# Fitting a minibinder to chloroplast 30S ribosomal protein 3

How can a small helical protein cover a surface made of both strand and helix, where oily side chains lie beside charged ones? Burying hydrocarbon is generally favorable, but polar groups stripped of water need new partners. This site on the chloroplastic 30S ribosomal protein 3 of flowering plants (Mesangiospermae) poses that problem for a 63-residue minibinder.

Target sequence: MLVLKFIWMEKNIGIALDQLVPGHGSIPLSPYYFWPRKDAWEELRAKLEEKEWISQKQMIILLNQATDIINLWQQGGGSLSA

Starting binder: SEEAFKKALDRIAANNGIVISEEVKKHVMEFLEEKAGSKKEITYDELIKIIRKIAKKFKEKSQ

Structure prediction before any mutation:
Amino acid sequence: MLVLKFIWMEKNIGIALDQLVPGHGSIPLSPYYFWPRKDAWEELRAKLEEKEWISQKQMIILLNQATDIINLWQQGGGSLSA
Amino acid sequence: SEEAFKKALDRIAANNGIVISEEVKKHVMEFLEEKAGSKKEITYDELIKIIRKIAKKFKEKSQ
């Protein structure tokens, strides 16, 4: 089972891909990609395309989740510390 | 802006079949603020579970 994870930070949001193995926890499938320092969405997309076993449907779901999280972070100003 | 943040949160909740109130949004903002301070990993699914849990809590109180 593929899961998107993130680290919410003041100036960046990091996103990464894990494989969840029931009973064993999670296994990293990608490094962290950081927005807006780099185009983390495109980096995640490229990583997903590298893995031939990931279906197009699953890739779309994960990328939509990444879009949602990056957008949420960006609208929150990274920390809501205003 | 706070208003733009709340709209983005509405979109995420709607995409996951969750109806959230303004009070729920406030608590989710506080949760994310706390996570920003700790720099801990969060999965997308964990975020959805927290939103659902908070929404359920406030639904029960409204009864």
């Amino acid at each position: 089972m593929l899961v998107l994870k993130f680290i919410w930070m003041e100036k960046n949001i990091g996103i990464a891909l894990d494989q969840l193995v029931p009973g064993h926890g999670s296994i990293p499938l990608s490094p962290y990609y950081f927005w807006p320092r780099k185009d983390a969405w495109e980096e995640l997309r490229a990583k997903l395309e590298e893995k031939e076993w990931i279906s197009q449907k699953q890739m779309i779901i994960l990328l939509n989740q990444a879009t949602d999280i990056i957008n949420l972070w960006q609208q929150g100003g990274g920390s809501l510390s205003a | 802006s706070e208003e733009a943040f709340k709209k983005a949160l509405d979109r995420i909740a709607a995409n996951n079949g969750i109806v959230i109130s303004e009070e729920v949004k406030k608590h989710v903002m506080e949760f994310l603020e706390e996570k920003a301070g700790s720099k801990k990993e969060i999965t997308y699914d964990e975020l959805i579970k927290i939103i659902r849990k908070i929404a359920k809590k406030f639904k029960e109180k409204s009864q």

Structures and outcomes alike come from computational prediction, with nothing measured in an assay. Each trial mutates the incumbent, the best design so far, and is judged against it. Mutations are always in the binder, and target residues are identified as such.

## Trial 1: S1Y

S1Y is predicted to be damaging, so the starting design remains the incumbent. The N-terminal serine forms a backbone hydrogen bond with target Q75, whereas tyrosine only grazes that residue. Binder F5 also loses target W8. The bulky ring may shift the start of helix 1.

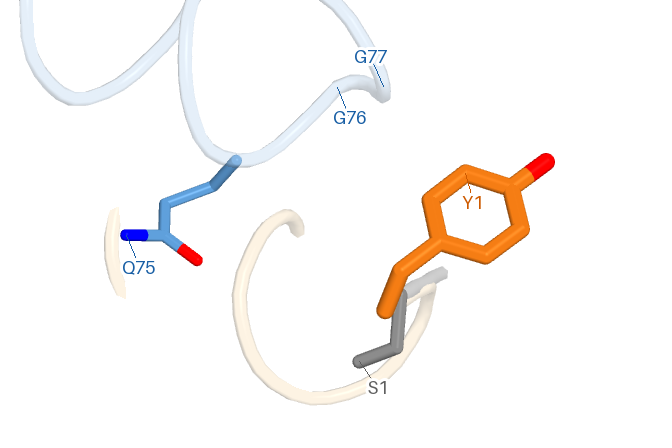
S1Y beside target Q75, G76 and G77, with the old side chain gray, the new one orange and target residues blue. Each close-up shows one of several predicted models, with close polar atoms joined by dashes; the discussion ignores those that don't recur across predictions.

## Trial 2: I42E

With I42E, predicted binding is essentially unchanged, and isoleucine stays. At this loop position, either residue rests against target F6 and hydrogen-bonds to it backbone to backbone. A main-chain bond needs no particular side chain, which may explain the tolerance.

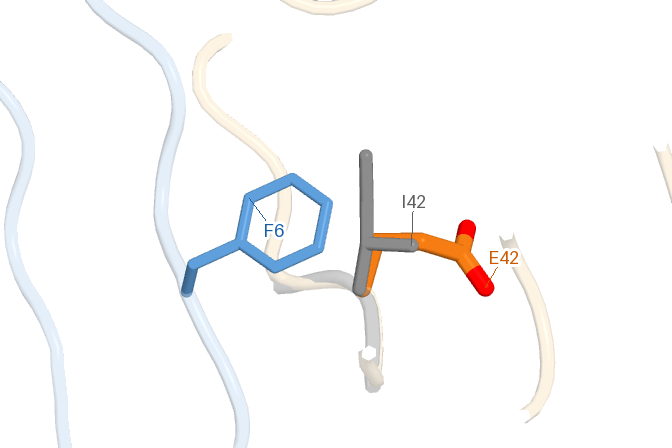
I42E beside target F6.

## Trial 3: Y44F and L47F

Together, Y44F and L47F improve predicted binding, giving a new incumbent. Both sit in helix 3. Position 44 sheds its hydroxyl but keeps its backbone hydrogen bond to target L4 and its contacts with target Q65 and I69. Where L47 meets only target F6, F47 also reaches I69 and L72. Bridging the target's hydrophobic strand and helix residues is a plausible benefit, although neither mutation is tested alone.

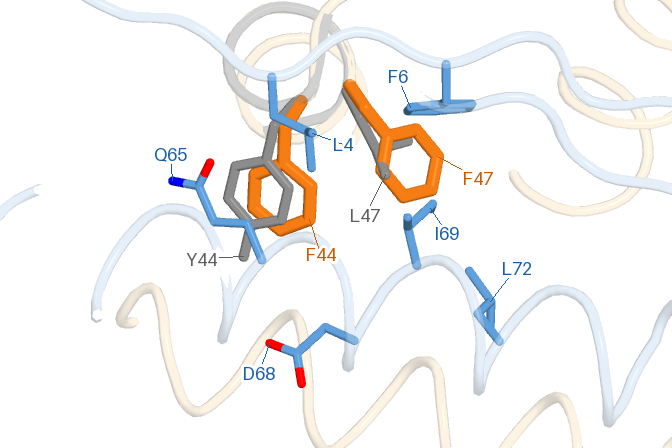
Y44F and L47F among target L4, F6, Q65, D68, I69 and L72.

## Trial 4: L9Y and F47L

The pair L9Y and F47L is predicted to be tolerated, but is not adopted. In helix 1, Y9 touches target L72 as leucine does. Restoring L47 gives up target I69 and L72, while several helix 1 contacts rearrange. Either those shifts compensate, or F47 matters less than its contacts suggest.

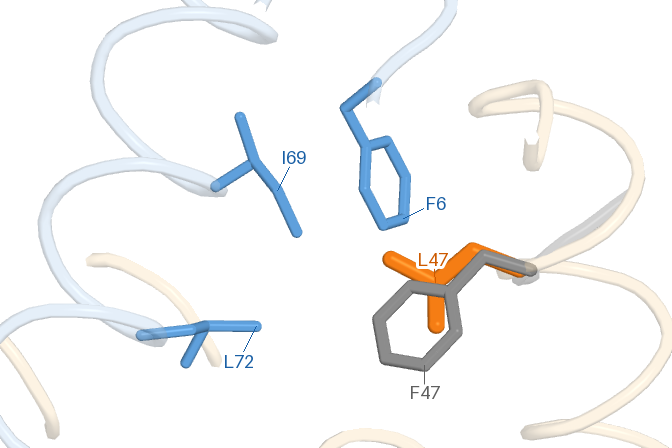
F47L with target F6, I69 and L72.

## Trial 5: D45G and F47Y

Predicted binding is sharply reduced by D45G with F47Y, and both are discarded. Glycine removes light contacts with target V3 and Q65, while Y47 keeps target F6 and I69 but trades L72 for W8. Glycine may destabilize helix 3, and the tyrosine hydroxyl may be costly to bury among hydrophobic groups. The trial cannot separate these effects.

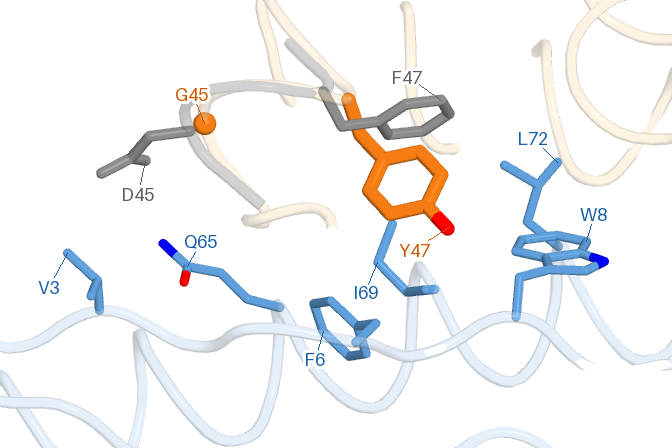
D45G and F47Y with target V3, F6, W8, Q65, I69 and L72.

## Trial 6: A8V

A8V leaves predicted binding about the same, so the incumbent stands. The larger helix 1 side chain retains target L72 and adds N71. Touching a polar amide with a methyl group probably offers little reward.

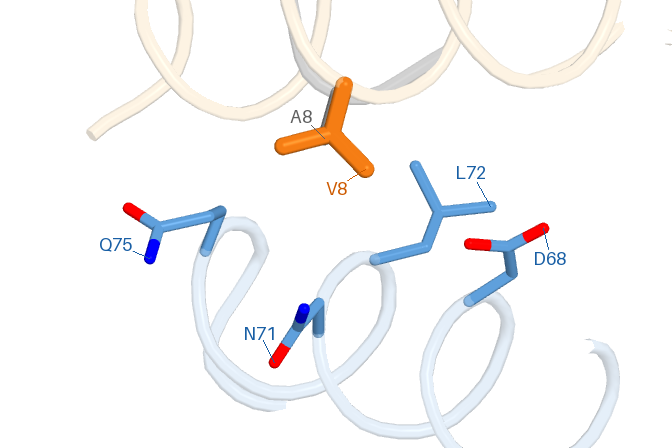
A8V near target D68, N71, L72 and Q75.

## Trial 7: M29K and E33K

Combining M29K and E33K is predicted to be advantageous, and both are carried forward. In the outgoing incumbent, neither helix 2 position engages the target consistently. Both lysines now lie against target L80, in the C-terminal loop. Lysine's hydrocarbon stem can cover a leucine while its charged tip stays in water. That may explain the gain, though the more positive overall charge could also contribute.

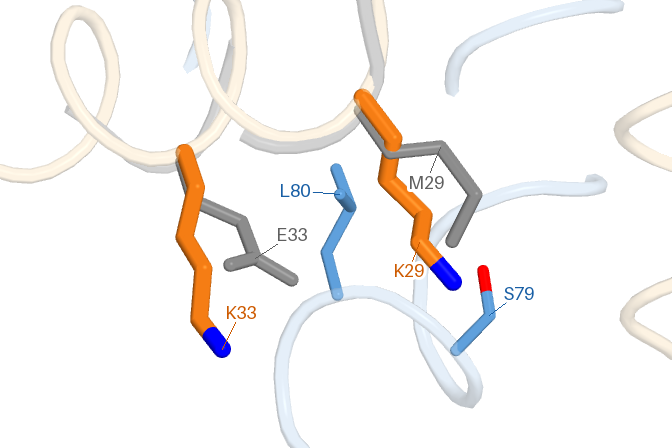
M29K and E33K beside target S79 and L80.

## Trial 8: L9F and A36L

L9F plus A36L reduces predicted binding, and the pair is dropped. F9 keeps the contact with target L72. In helix 2, L36 extends beyond target W8 to M9 and E10, but binder K33 loses target L80. One of the larger side chains may be nudging the binder out of position.

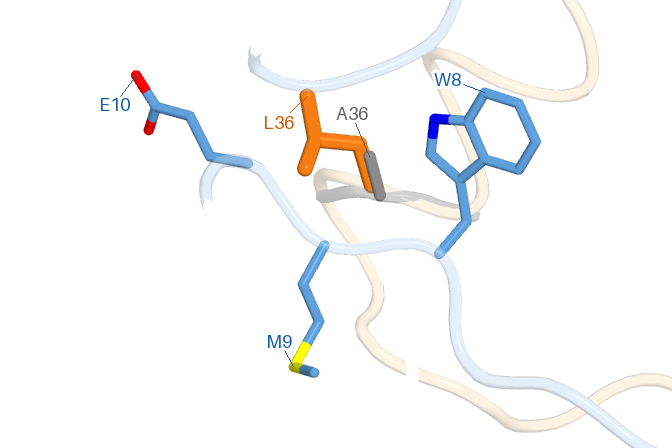
A36L with target W8, M9 and E10.

## Trial 9: K33Q

K33Q is predicted to be tolerated, with no gain to displace lysine. Glutamine lets go of target L80 and finds no lasting replacement. The lysine's contact therefore seems to contribute little by itself.

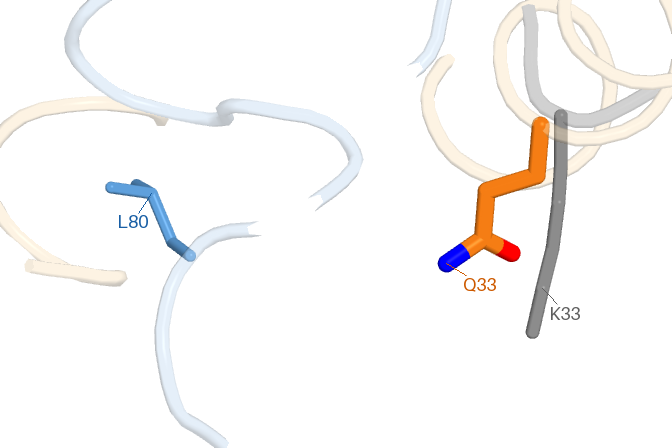
K33Q near target L80.

## Trial 10: L32W and T43V

L32W with T43V is predicted to be severely damaging, leaving the incumbent in place. In helix 2, L32 lies against target W8, and tryptophan additionally reaches target F6 and I69. In the loop, V43 settles on target V3, which threonine only brushes. The indole may crowd the interface, or the loop may miss threonine's hydroxyl. The added contacts alone do not explain the loss.

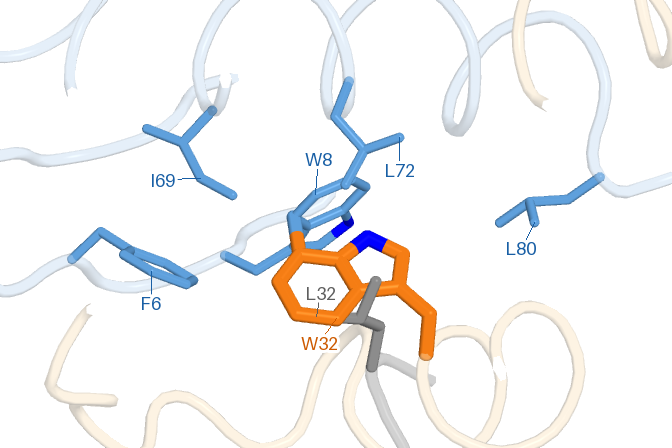
L32W among target F6, W8, I69, L72 and L80.

## Trial 11: K33R

Predicted binding is improved by K33R, which joins the incumbent. Arginine preserves the contact with target L80 and adds a hydrogen bond to its backbone. The guanidinium group is well suited to donating to an exposed carbonyl. Because this mutation comes alone, the gain belongs to arginine, probably through that bond.

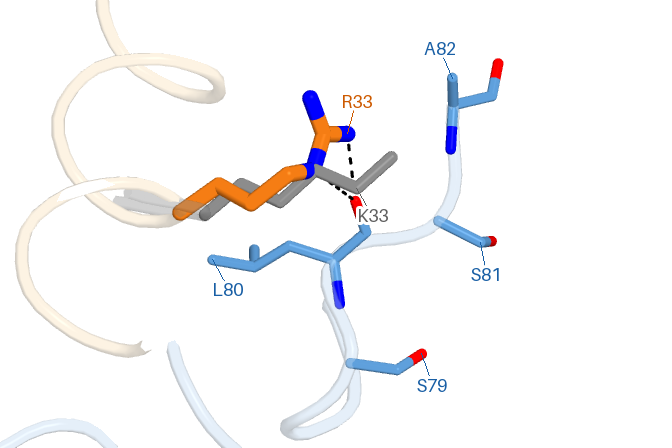
K33R alongside target S79, L80, S81 and A82.

## Trial 12: A8V

On the new incumbent, A8V leaves predicted binding effectively unchanged and is set aside. Valine again adds target N71 to its L72 contact, while binder F44 loses target I69. The extra bulk brings no evident net benefit.

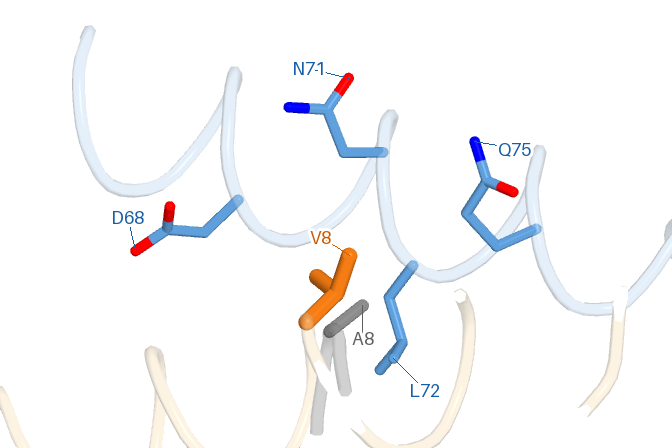
A8V with target D68, N71, L72 and Q75.

## Trial 13: R33E

R33E is predicted to be damaging, so arginine is retained. Returning to the original glutamate removes both the packing and the hydrogen bond with target L80. A carboxylate cannot donate to a backbone carbonyl, which supports the proposed role of arginine.

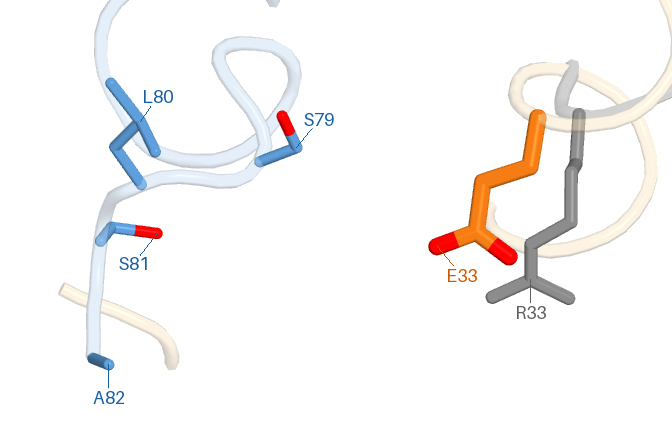
R33E alongside target S79, L80, S81 and A82.

## Trial 14: A8V and K39G

Pairing A8V with K39G makes no appreciable difference to predicted binding, and neither is kept. V8 again meets target N71 and L72, and binder F44 again loses target I69. Loop position 39 only skims target I7 as either lysine or glycine, suggesting a peripheral role.

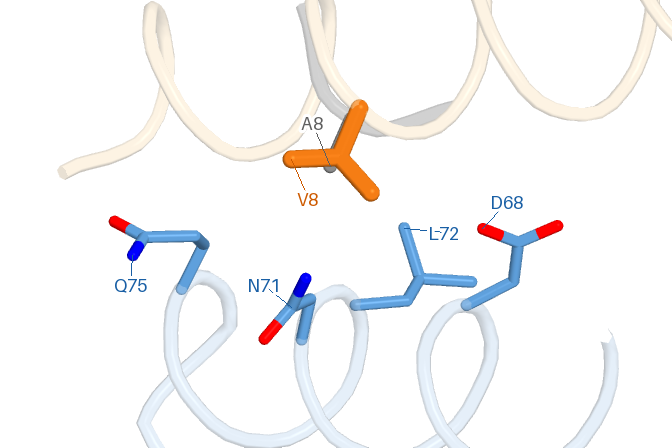
A8V beside target D68, N71, L72 and Q75.

## Trial 15: I12Y and F44S

With I12Y and F44S, predicted binding is greatly reduced, and the incumbent holds. In helix 1, Y12 keeps target D68 but exchanges L72 for I69. S44 retains the backbone bond to target L4 and adds another hydrogen bond there, yet abandons target Q65 and I69. The new bond may be poor compensation for an aromatic ring, though Y12 could share the blame.

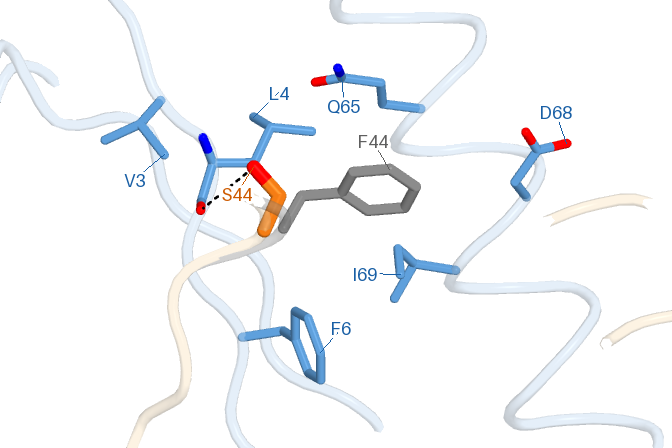
F44S among target V3, L4, F6, Q65, D68 and I69.

## Trial 16: E23K and I54A

E23K and I54A are predicted to be tolerated together, and the incumbent stays. These positions, in helices 2 and 3 respectively, have no persistent target contact before or after mutation, which probably explains the neutral result.

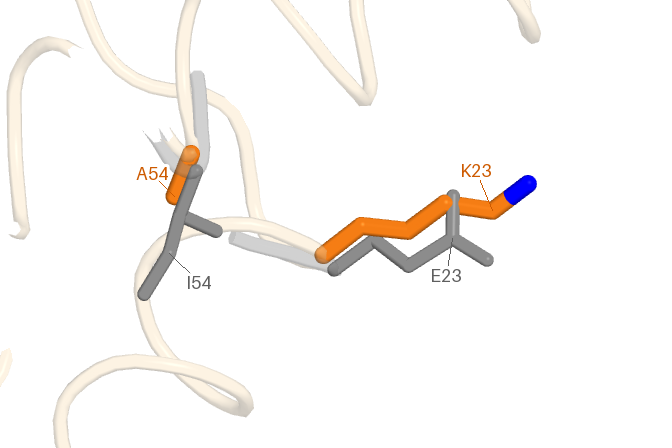
E23K and I54A, with no target residue close enough to be drawn.

## The resulting design

The best design overall comes from trial 11 and carries M29K, E33R, Y44F and L47F. Its predicted binding is greatly improved over the start, and its interface is modelled with confidence.

Final binder: SEEAFKKALDRIAANNGIVISEEVKKHVKEFLREKAGSKKEITFDEFIKIIRKIAKKFKEKSQ

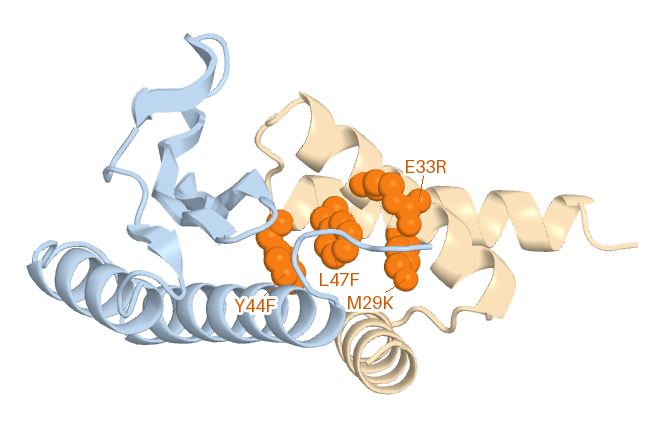
The final complex, with the target pale blue, the binder pale orange and side chains that differ from the start as orange spheres.

## What this target wants from a binder

The predictions favor a hydrophobic center spanning target F6, W8, I69 and L72. Phenylalanines at binder positions 44 and 47 serve well together, although L47 is tolerated alongside Y9. Binder L32 and A36 cover target W8, while binder F5, A8, L9 and I12 gather around target L72.

Polar contacts frame this center. The binder backbone at 42 and 44 pairs with target F6 and L4. Binder E41, never varied here, forms a salt bridge with target K5 and a hydrogen bond with target Y32. At target L80, the favored arrangement is lysine at binder position 29 and, with the most direct evidence, a hydrogen-bonding arginine at 33.

The predictions disfavor tyrosine at 1 and glutamate in place of R33. They also argue against L9F with A36L and, most strongly, D45G with F47Y, L32W with T43V, and I12Y with F44S. These pairs suggest caution about adding bulk to occupied space, putting glycine in a helix or removing the ring at 44. Extra contacts alone do not ensure better predicted binding.